# Exploring a minibinder against a DUF4358 protein

The target was the DUF4358 domain-containing protein from Oscillospiraceae.

Target sequence: MKRTAALLGAVMLLLSACGTQQITLDIQATADELAQSDLFGGDIFAIDSDIAATMYPDLPEGTSAAVYASSGASADEVAVFESKDEDGAKTVLKQVQQRFSDRRESYADYMPDEAEKLKDAVVRQSGVYVIAVVCADADSANEQVDGYLK

Starting binder: QRKRSDKERKERKRERKMKKFFQFFKEQILIIFLKMEQEAKKKGNDSELTEEIKLLRKFVIQIFEKFEKLIMRFFDGRKFFRHER

Structure prediction before any mutation:
């Protein structure tokens, strides 16, 4: 009986995606919830929009971002983006991946555990949204991000 | 011709690595100032002290960016001087 309910649940999730093709997120609320979650040890804080624009330069026109980051001792980060269209989100995905690769190089000899967190970071696109999470527990981060992007 | 291409590849890699270094430190500076701004807000000094910290942040970042430009022009100037010789 439980396996039958799980199968019906999975089918209902697939059917729910069919009608709109797009999820709808409040990107600031999503970032706030991820940042306050058990994924982080508490030294992560909201980044003002002018500073976020320095961290993520050249975002596609019409892209909004909500970012949490830690100080230089930790690579912990939450970044949630909403682009005007899927092509914009695809560009954002590549930009986030490149940023994390660059930061991984900067940490590699200095703080190798932080570089490993960046290597294992969750970076996911769904429709016009991109969610990125850098934390110690990538598996838990993946599960929580799945909860938003389905 | 291959030697010239390899030299240009190595110089481009070094230039990109230096740009990444400056970006990394710029972000650290910005985050430190943001943390100070948030601490000022917590103490109820959110008007004057917070604005002074924001002005100092902008000043420090401008100096850092000028320093970055000078260092990066040194790399470009070395290429330029070499070309003229």
């Amino acid at each position: 009986m439980k396996r039958t309910a799980a199968l019906l649940g999975a089918v209902m999730l697939l059917l729910s995606a069919c009608g709109t093709q797009q999820i709808t997120l409040d990107i600031q609320a999503t970032a706030d919830e991820l940042a306050q979650s058990d994924l982080f040890g508490g030294d992560i804080f909201a980044i003002d929009s002018d500073i976020a624009a320095t961290m993520y330069p050249d975002l596609p026109e019409g892209t909004s971002a909500a970012v949490y980051a830690s100080s230089g001792a930790s690579a912990d980060e939450v970044a949630v983006f909403e682009s005007k269209d899927e092509d914009g989100a695809k560009t954002v995905l590549k930009q986030v991946q490149q940023r994390f690769s660059d930061r991984r190089e900067s940490y590699a000899d200095y703080m190798p555990d932080e570089a490993e967190k960046l290597k294992d970071a969750v970076v996911r696109q769904s429709g016009v949204y991109v969610i990125a999470v850098v934390c110690a527990d990538a598996d838990s981060a993946n599960e929580q991000v799945d909860g938003y992007l389905k | 011709q291959r030697k010239r291409s390899d030299k240009e590849r190595k110089e481009r890699k070094r230039e990109r690595k230096m740009k990444k270094f400056f970006q990394f430190f710029k972000e650290q500076i910005l985050i430190i100032f943001l943390k100070m701004e948030q601490e000022a807000k917590k103490k109820g000094n959110d008007s004057e002290l917070t604005e002074e910290i924001k002005l100092l942040r902008k000043f420090v970042i401008q100096i850092f960016e000028k320093f970055e430009k000078l260092i990066m022009r040194f790399f470009d100037g070395r290429k330029f001087f070499r070309h003229e010789r």

Every structure here was computed, and every binding outcome was predicted from those structures rather than measured.

## 1. L34K+R57K

The binder's L34 rested against target F45, I47 and I51, while its R57 touched I51 and formed a salt bridge with D50. The prediction for L34K+R57K was unfavorable. The mutant could not be placed reliably, perhaps because lysine brought a charge into a hydrophobic patch. The starting design remained the incumbent.

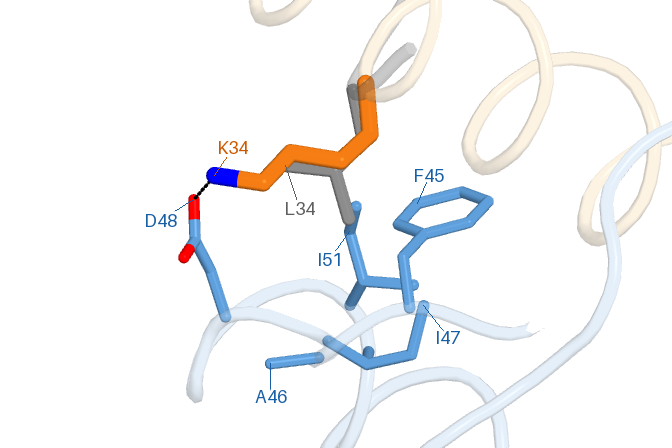
L34K near target F45, I47 and I51, with the old side chain in gray, the new one in orange and target residues in blue. Throughout, dashed lines are the polar contacts of just the one model drawn; the text goes by what most predictions agree on, which may be fewer bonds.

## 2. Q23N+Q28A+L30Q+I31L

Binder Q23 and Q28 hydrogen-bonded to the target backbone at T54 and G72, respectively. L30 lay against target I51 and T54, and I31 against F45 and S71.

My guess from the models was that these substitutions strengthened binding, and the mutant became the incumbent. Both backbone bonds disappeared, but Q30 hydrogen-bonded to T54 while still touching I51. L31 brushed a broad patch, and binder K35 settled against target S71. Glutamine may have suited a spot with both polar and greasy neighbors.

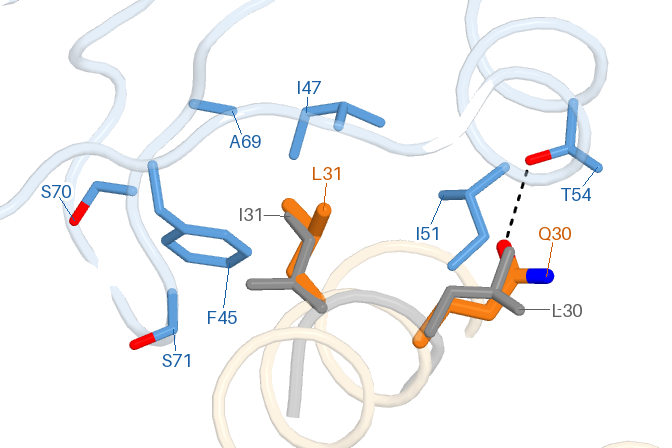
I31L and L30Q near target F45, I51, T54 and S71.

## 3. K20A+E27D+L34R

Binder K20 formed salt bridges with target D102 and E105. E27 paired with R99 and R103 and touched M55, while L34 covered the patch around I47. Compared with the incumbent, this mutant produced far looser predicted binding and had no dependable pose. Like lysine, arginine at 34 may have been too long and charged for that patch.

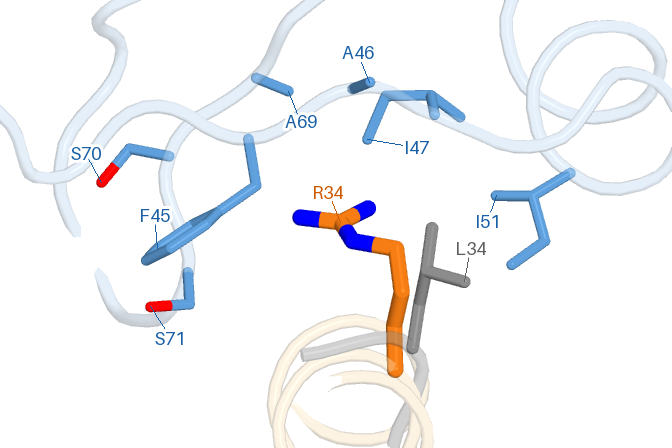
L34R near target F45, I47 and I51.

## 4. F24Y+E27D+L31I+E37L

Binder F24 leaned on target R103, S106 and Y107, and E27 paired with R99 and R103. L31 grazed the surface around S71, and E37 sat near the like-charged D48. The sequence containing these substitutions was predicted to bind far more loosely. No trustworthy complex emerged, so any benefit from removing the repulsion at 37 was hidden.

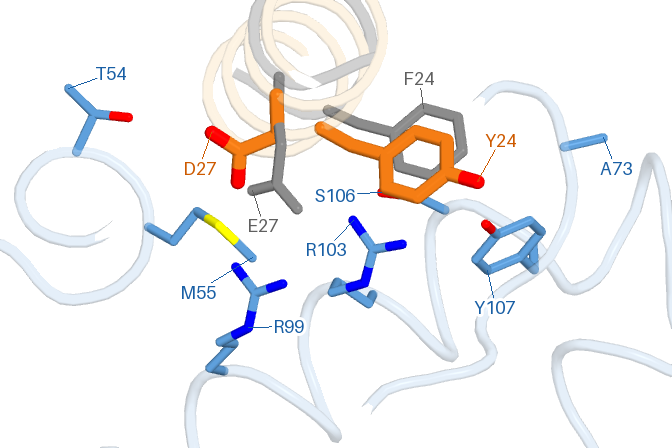
F24Y and E27D, laid onto the earlier design's pose, near target R99, R103, S106 and Y107.

## 5. K20S+E27Y+L31W

The binder's K20 and E27 made salt bridges to the target, and L31 lightly touched its A69–S71 stretch. The computed verdict was strongly unfavorable, with no clear binding position. Tyrosine gave up the charge facing the target's arginines, and tryptophan may have been too bulky.

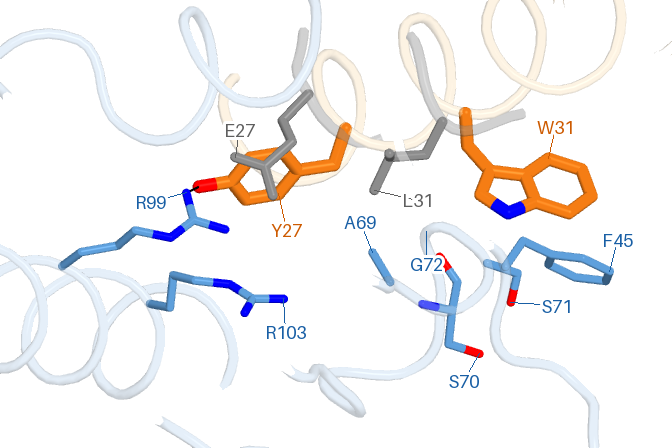
E27Y and L31W near target S71, G72, R99 and R103.

## 6. K20R+F24V+Q30N+L31F

Binder K20 paired with target D102 and E105, F24 lay against Y107, Q30 bonded to T54, and L31 skimmed S71. My guess, following the prediction, was that this set greatly weakened binding. Its placement was uncertain. Shorter side chains at 24 and 30 may have fallen short of their partners, or a ring at 31 may have crowded the surface.

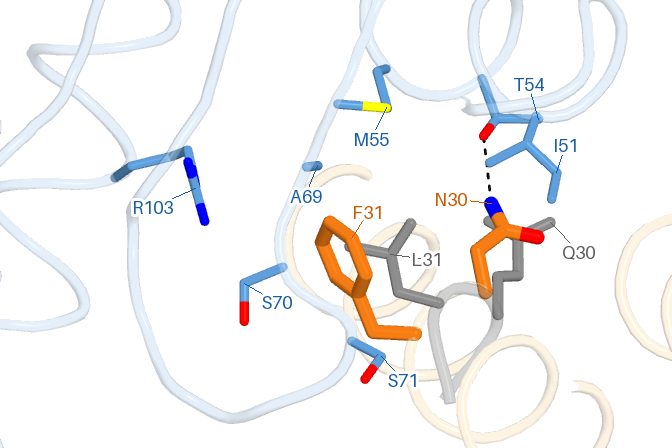
L31F and Q30N near target I51, T54, A69 and S71.

## 7. F25V+L34N

Binder F25 had no lasting contact with the target, while L34 touched target F45, I47, D48 and I51. Against the incumbent, the pair produced tighter predicted binding and was carried forward.

N34 stayed against I47 and I51 and hydrogen-bonded to the backbone of A46 and D48. The binder's L31 also gained contact with target A69, Q38 with A46, and K41 with D48 through a salt bridge. V25 remained off the interface. The likely explanation was that a compact amide could satisfy backbone groups that leucine could not, although N34 was not tested alone.

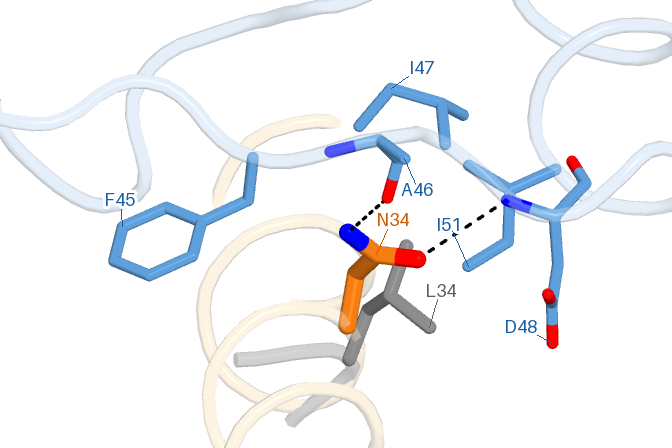
L34N near target A46, I47, D48 and I51.

## 8. I32T+K35F+Q38R+E39Q

Binder I32 grazed target S71, and K35 touched F45 and S71. Q38 contacted F45 and bonded to the A46 backbone, while E39 brushed F45. This sequence bound more loosely in the prediction.

T32 gained hydrogen bonds to S71, and F35 kept lysine's partners. R38 left F45 and formed a salt bridge with D48, while binder K41 lost its own. That exchange may have gained nothing, but the contacts did not clearly explain the decline.

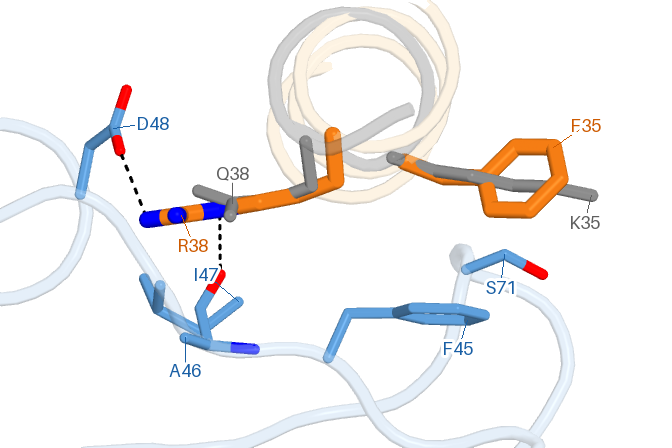
Q38R and K35F near target F45, A46, D48 and S71.

## 9. E39K+R57K

The binder's E39 skimmed target F45, and its R57 paired with D50 and lay against I51. The modelled effect was unfavorable. K39 made firmer contact with F45, and K57 kept the salt bridge but left I51. Binder N34 also lost its bond to the D48 backbone. Retaining the charge at 57 was apparently not enough.

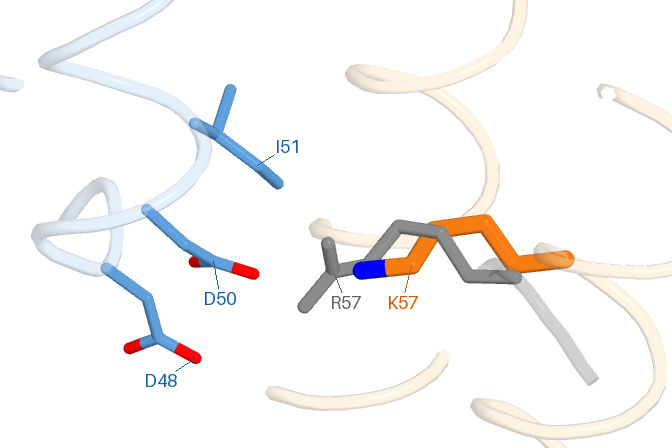
R57K near target D48, D50 and I51.

## 10. F24W+E27D+Q30P

Binder F24 rested on target S106 and Y107, E27 paired with R99 and R103, and Q30 touched I51 and bonded to T54. My guess from the calculation was that these substitutions weakened binding greatly.

W24 reached farther, to Y110 and M111, and D27 kept both salt bridges. However, P30 lost the T54 bond and only grazed I51, and binder K20 lost its salt bridges. Proline, which disrupts helices, was a plausible cause.

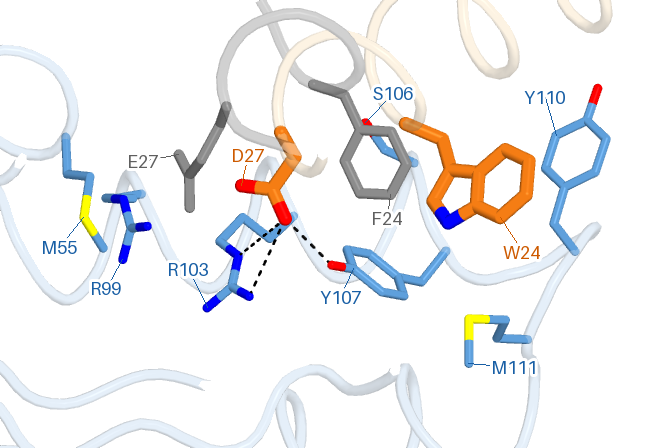
F24W and E27D near target R99, R103, Y107, Y110 and M111.

## 11. E27Y+Q30E+N34R

The binder's E27 faced the target's arginines, Q30 bonded to T54, and N34 held the A46 and D48 backbone. Relative to the incumbent, this mutant produced much looser predicted binding, without a credible pose. Changing all three probably disturbed polar anchors along the binding helix.

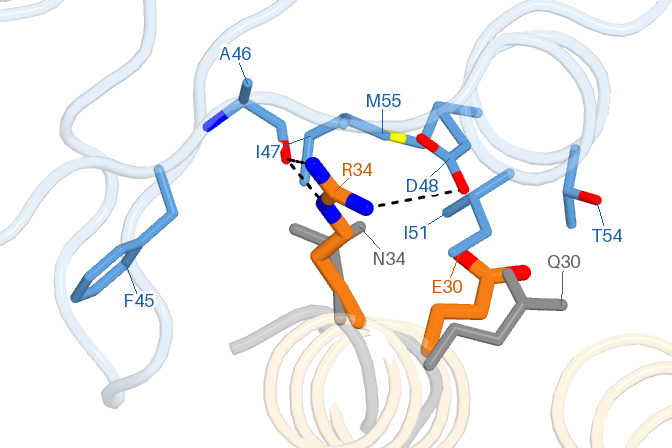
N34R and Q30E near target A46, D48, I51 and T54.

## 12. K20R+F24S+I32F+E39S

Binder K20 paired with target D102 and E105, and F24 covered S106 and Y107. I32 and E39 lightly touched S71 and F45, respectively. The sequence containing these substitutions was expected to bind more loosely. R20 kept both salt bridges and S39 still brushed F45, but F32 made no lasting contact and S24 only grazed S106. Losing the ring against Y107 seemed the likeliest cost.

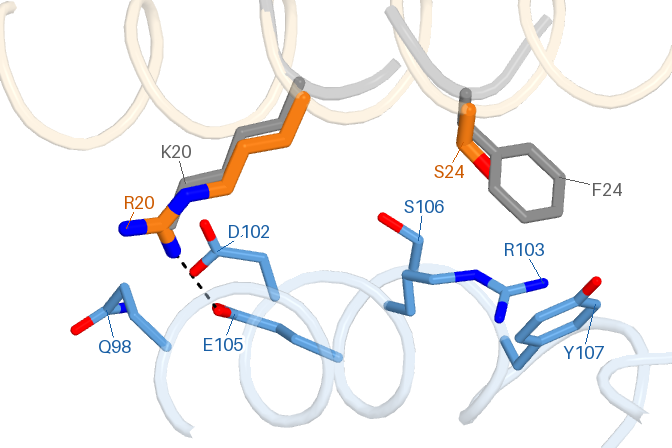
K20R and F24S near target D102, E105, S106 and Y107.

## 13. K20E+L31Y+E37Q

Binder K20 paired with target D102 and E105, L31 sat against A69 and S71, and E37 lay near D48. The prediction was strongly unfavorable, and the binder found no convincing position. E20 would have faced acidic residues, and tyrosine again put a possibly oversized ring at 31.

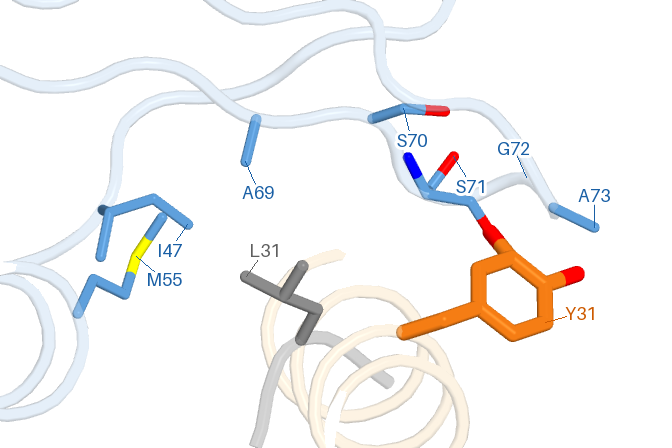
L31Y near target A69, S70, S71 and G72.

## 14. K20A+K35R

The binder's K20 bridged to target D102 and E105, while its K35 touched F45 and S71. My guess, based on the model, was that the pair weakened binding. R35 kept its neighbors and added a hydrogen bond to S71, whereas A20 only brushed S106. The lost salt bridges may have mattered here because little replaced them.

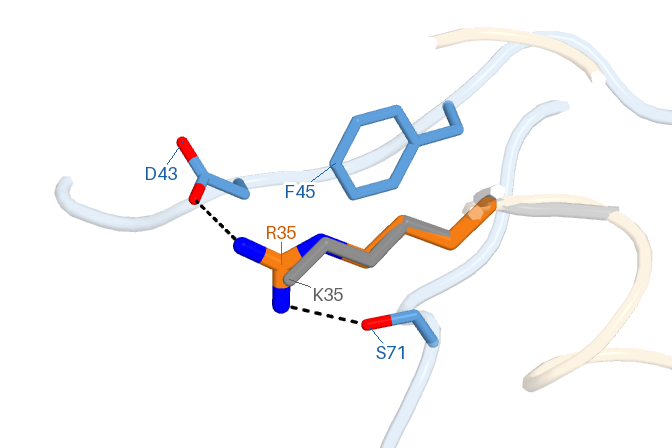
K35R near target D43, F45 and S71.

## 15. F24M+K35H+Q38K+R57E

Binder F24 lay against target Y107, K35 and Q38 both touched F45, and R57 paired with D50. Compared with the incumbent, these substitutions produced far looser computed binding, and the pose was unreliable. Removing the ring at 24 and setting glutamate beside the acidic D50 were both plausible liabilities.

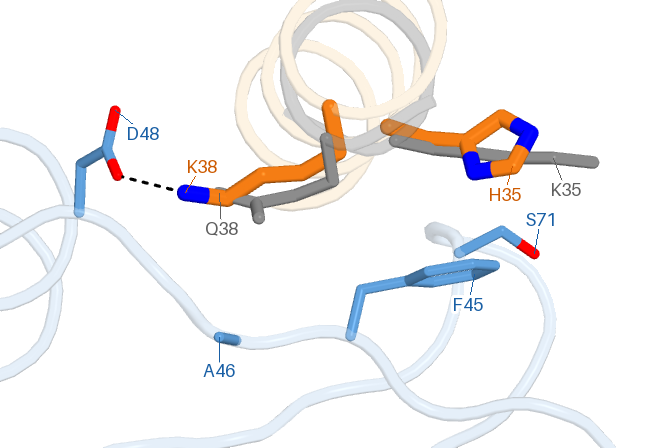
Q38K and K35H near target F45, A46, D48 and S71.

## 16. E27D+K35R+E37Q+R57L

Binder E27 paired with target R99 and R103, and K35 touched F45 and S71. E37 neighbored D48, and R57 contacted D50 and I51. This sequence was predicted to bind much more loosely, and no well-defined complex formed. Every mutant with E27D had now fared badly, hinting that side-chain length mattered, though it always came with other changes.

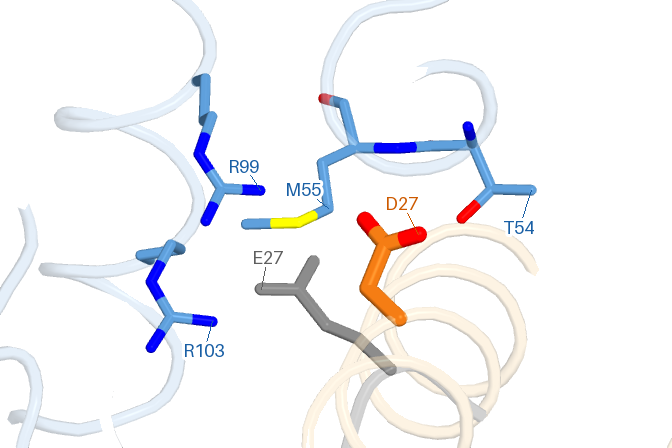
E27D, laid onto the earlier design's pose, near target M55, R99 and R103.

## 17. F24S+E27W+Q30W+K35L

The binder's F24 met target Y107, E27 met R99 and R103, Q30 met I51 and T54, and K35 met F45 and S71. The computed outcome was strongly unfavorable, with the binder's position left in doubt. Bulky tryptophans probably could not stand in for the polar contacts at 27 and 30.

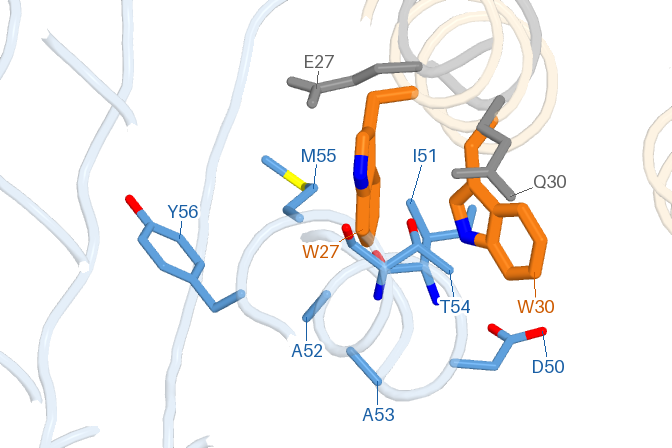
E27W and Q30W, laid onto the earlier design's pose, near target I51, T54 and M55.

## 18. K20G+Q38R+R57F

Binder K20 paired with target D102 and E105, Q38 touched F45 and bonded to A46, and R57 contacted D50 and I51. My guess from the prediction was that this set strengthened binding, and it became the incumbent.

The G20 backbone hydrogen-bonded to S106, R38 kept contact with F45, and F57 lay against I51 and T54. Binder F24 now reached target Y110 and M111, and E27 bonded to Y107. Besides the salt bridges at 20 and 57, the binder lost the Q38 bond to A46, E27's contacts with M55 and R99, and L31's with A69. Glycine may have let the helix approach more closely than alanine had, while phenylalanine covered hydrophobic surface. Their contributions could not be separated.

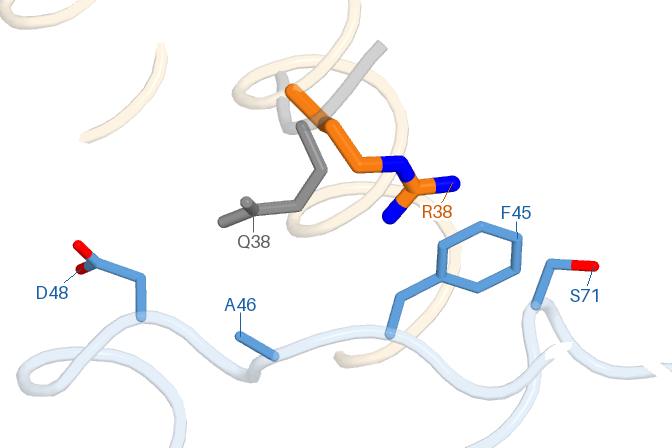
Q38R near target F45, A46, D48 and S71.

## 19. F33Q+N34S+R38M

Binder F33 grazed target I51, N34 bonded to the A46 and D48 backbone, and R38 leaned on F45. Set against the incumbent, this mutant produced far looser predicted binding and lacked a reliable pose. Serine may have been too short to reproduce asparagine's bonds.

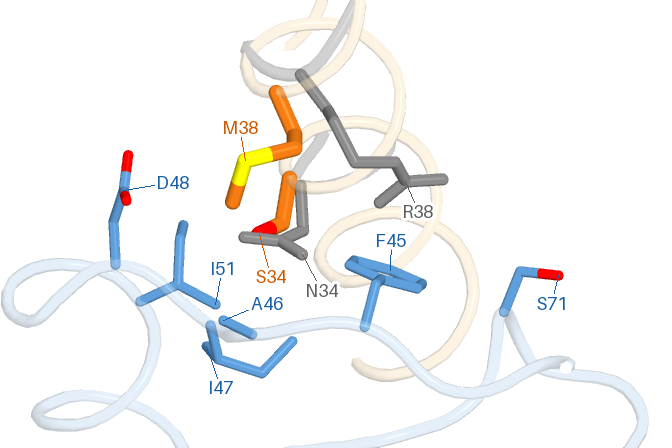
N34S and R38M near target F45, A46, D48 and I51.

## What this target wants

The best design was mutant 18, which combined the substitutions from mutants 2, 7 and 18. Its interface was confidently modelled, and its predicted binding was far better than the starting binder's.

Final binder: QRKRSDKERKERKRERKMKGFFNFVKEAIQLIFNKMEREAKKKGNDSELTEEIKLLFKFVIQIFEKFEKLIMRFFDGRKFFRHER

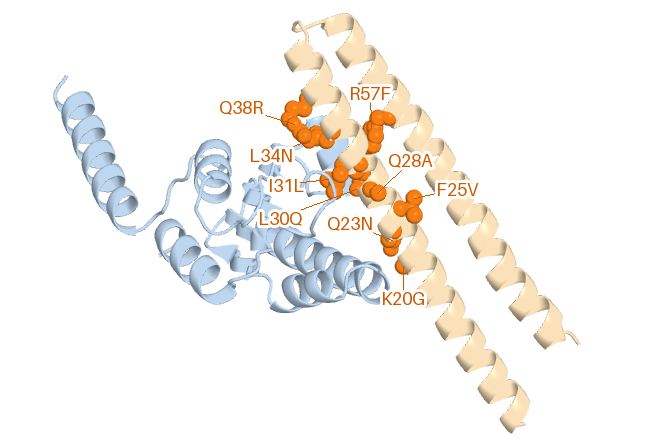
The final complex, with the target in pale blue, the binder in pale orange and side chains that differ from the start as orange spheres.

The predictions favored an interface carried mainly by the binder's first helix. At one end, they favored glycine at 20 beside target S106, phenylalanine at 24 against Y107, Y110 and M111, and glutamate at 27 reaching R103 and Y107. Farther along, they favored glutamine at 30 for T54, leucine at 31 against S71 and G72, and asparagine at 34 for the A46 and D48 backbone. Arginine at 38 touched F45, though it appeared in both a winning and a losing mutant.

On the second helix, phenylalanine at 57 covered target I51 and T54. Binder K17, K54 and K58 added salt bridges to target D109, D48 and D50, respectively.

The predictions disfavored mutants that replaced F24, E27, Q30 or K35, put an aromatic ring at 31, or put a long positive side chain at 34. Because substitutions always came in groups, these preferences remained inferences. Overall, the models favored close-fitting side chains and backbone hydrogen bonds over keeping every salt bridge.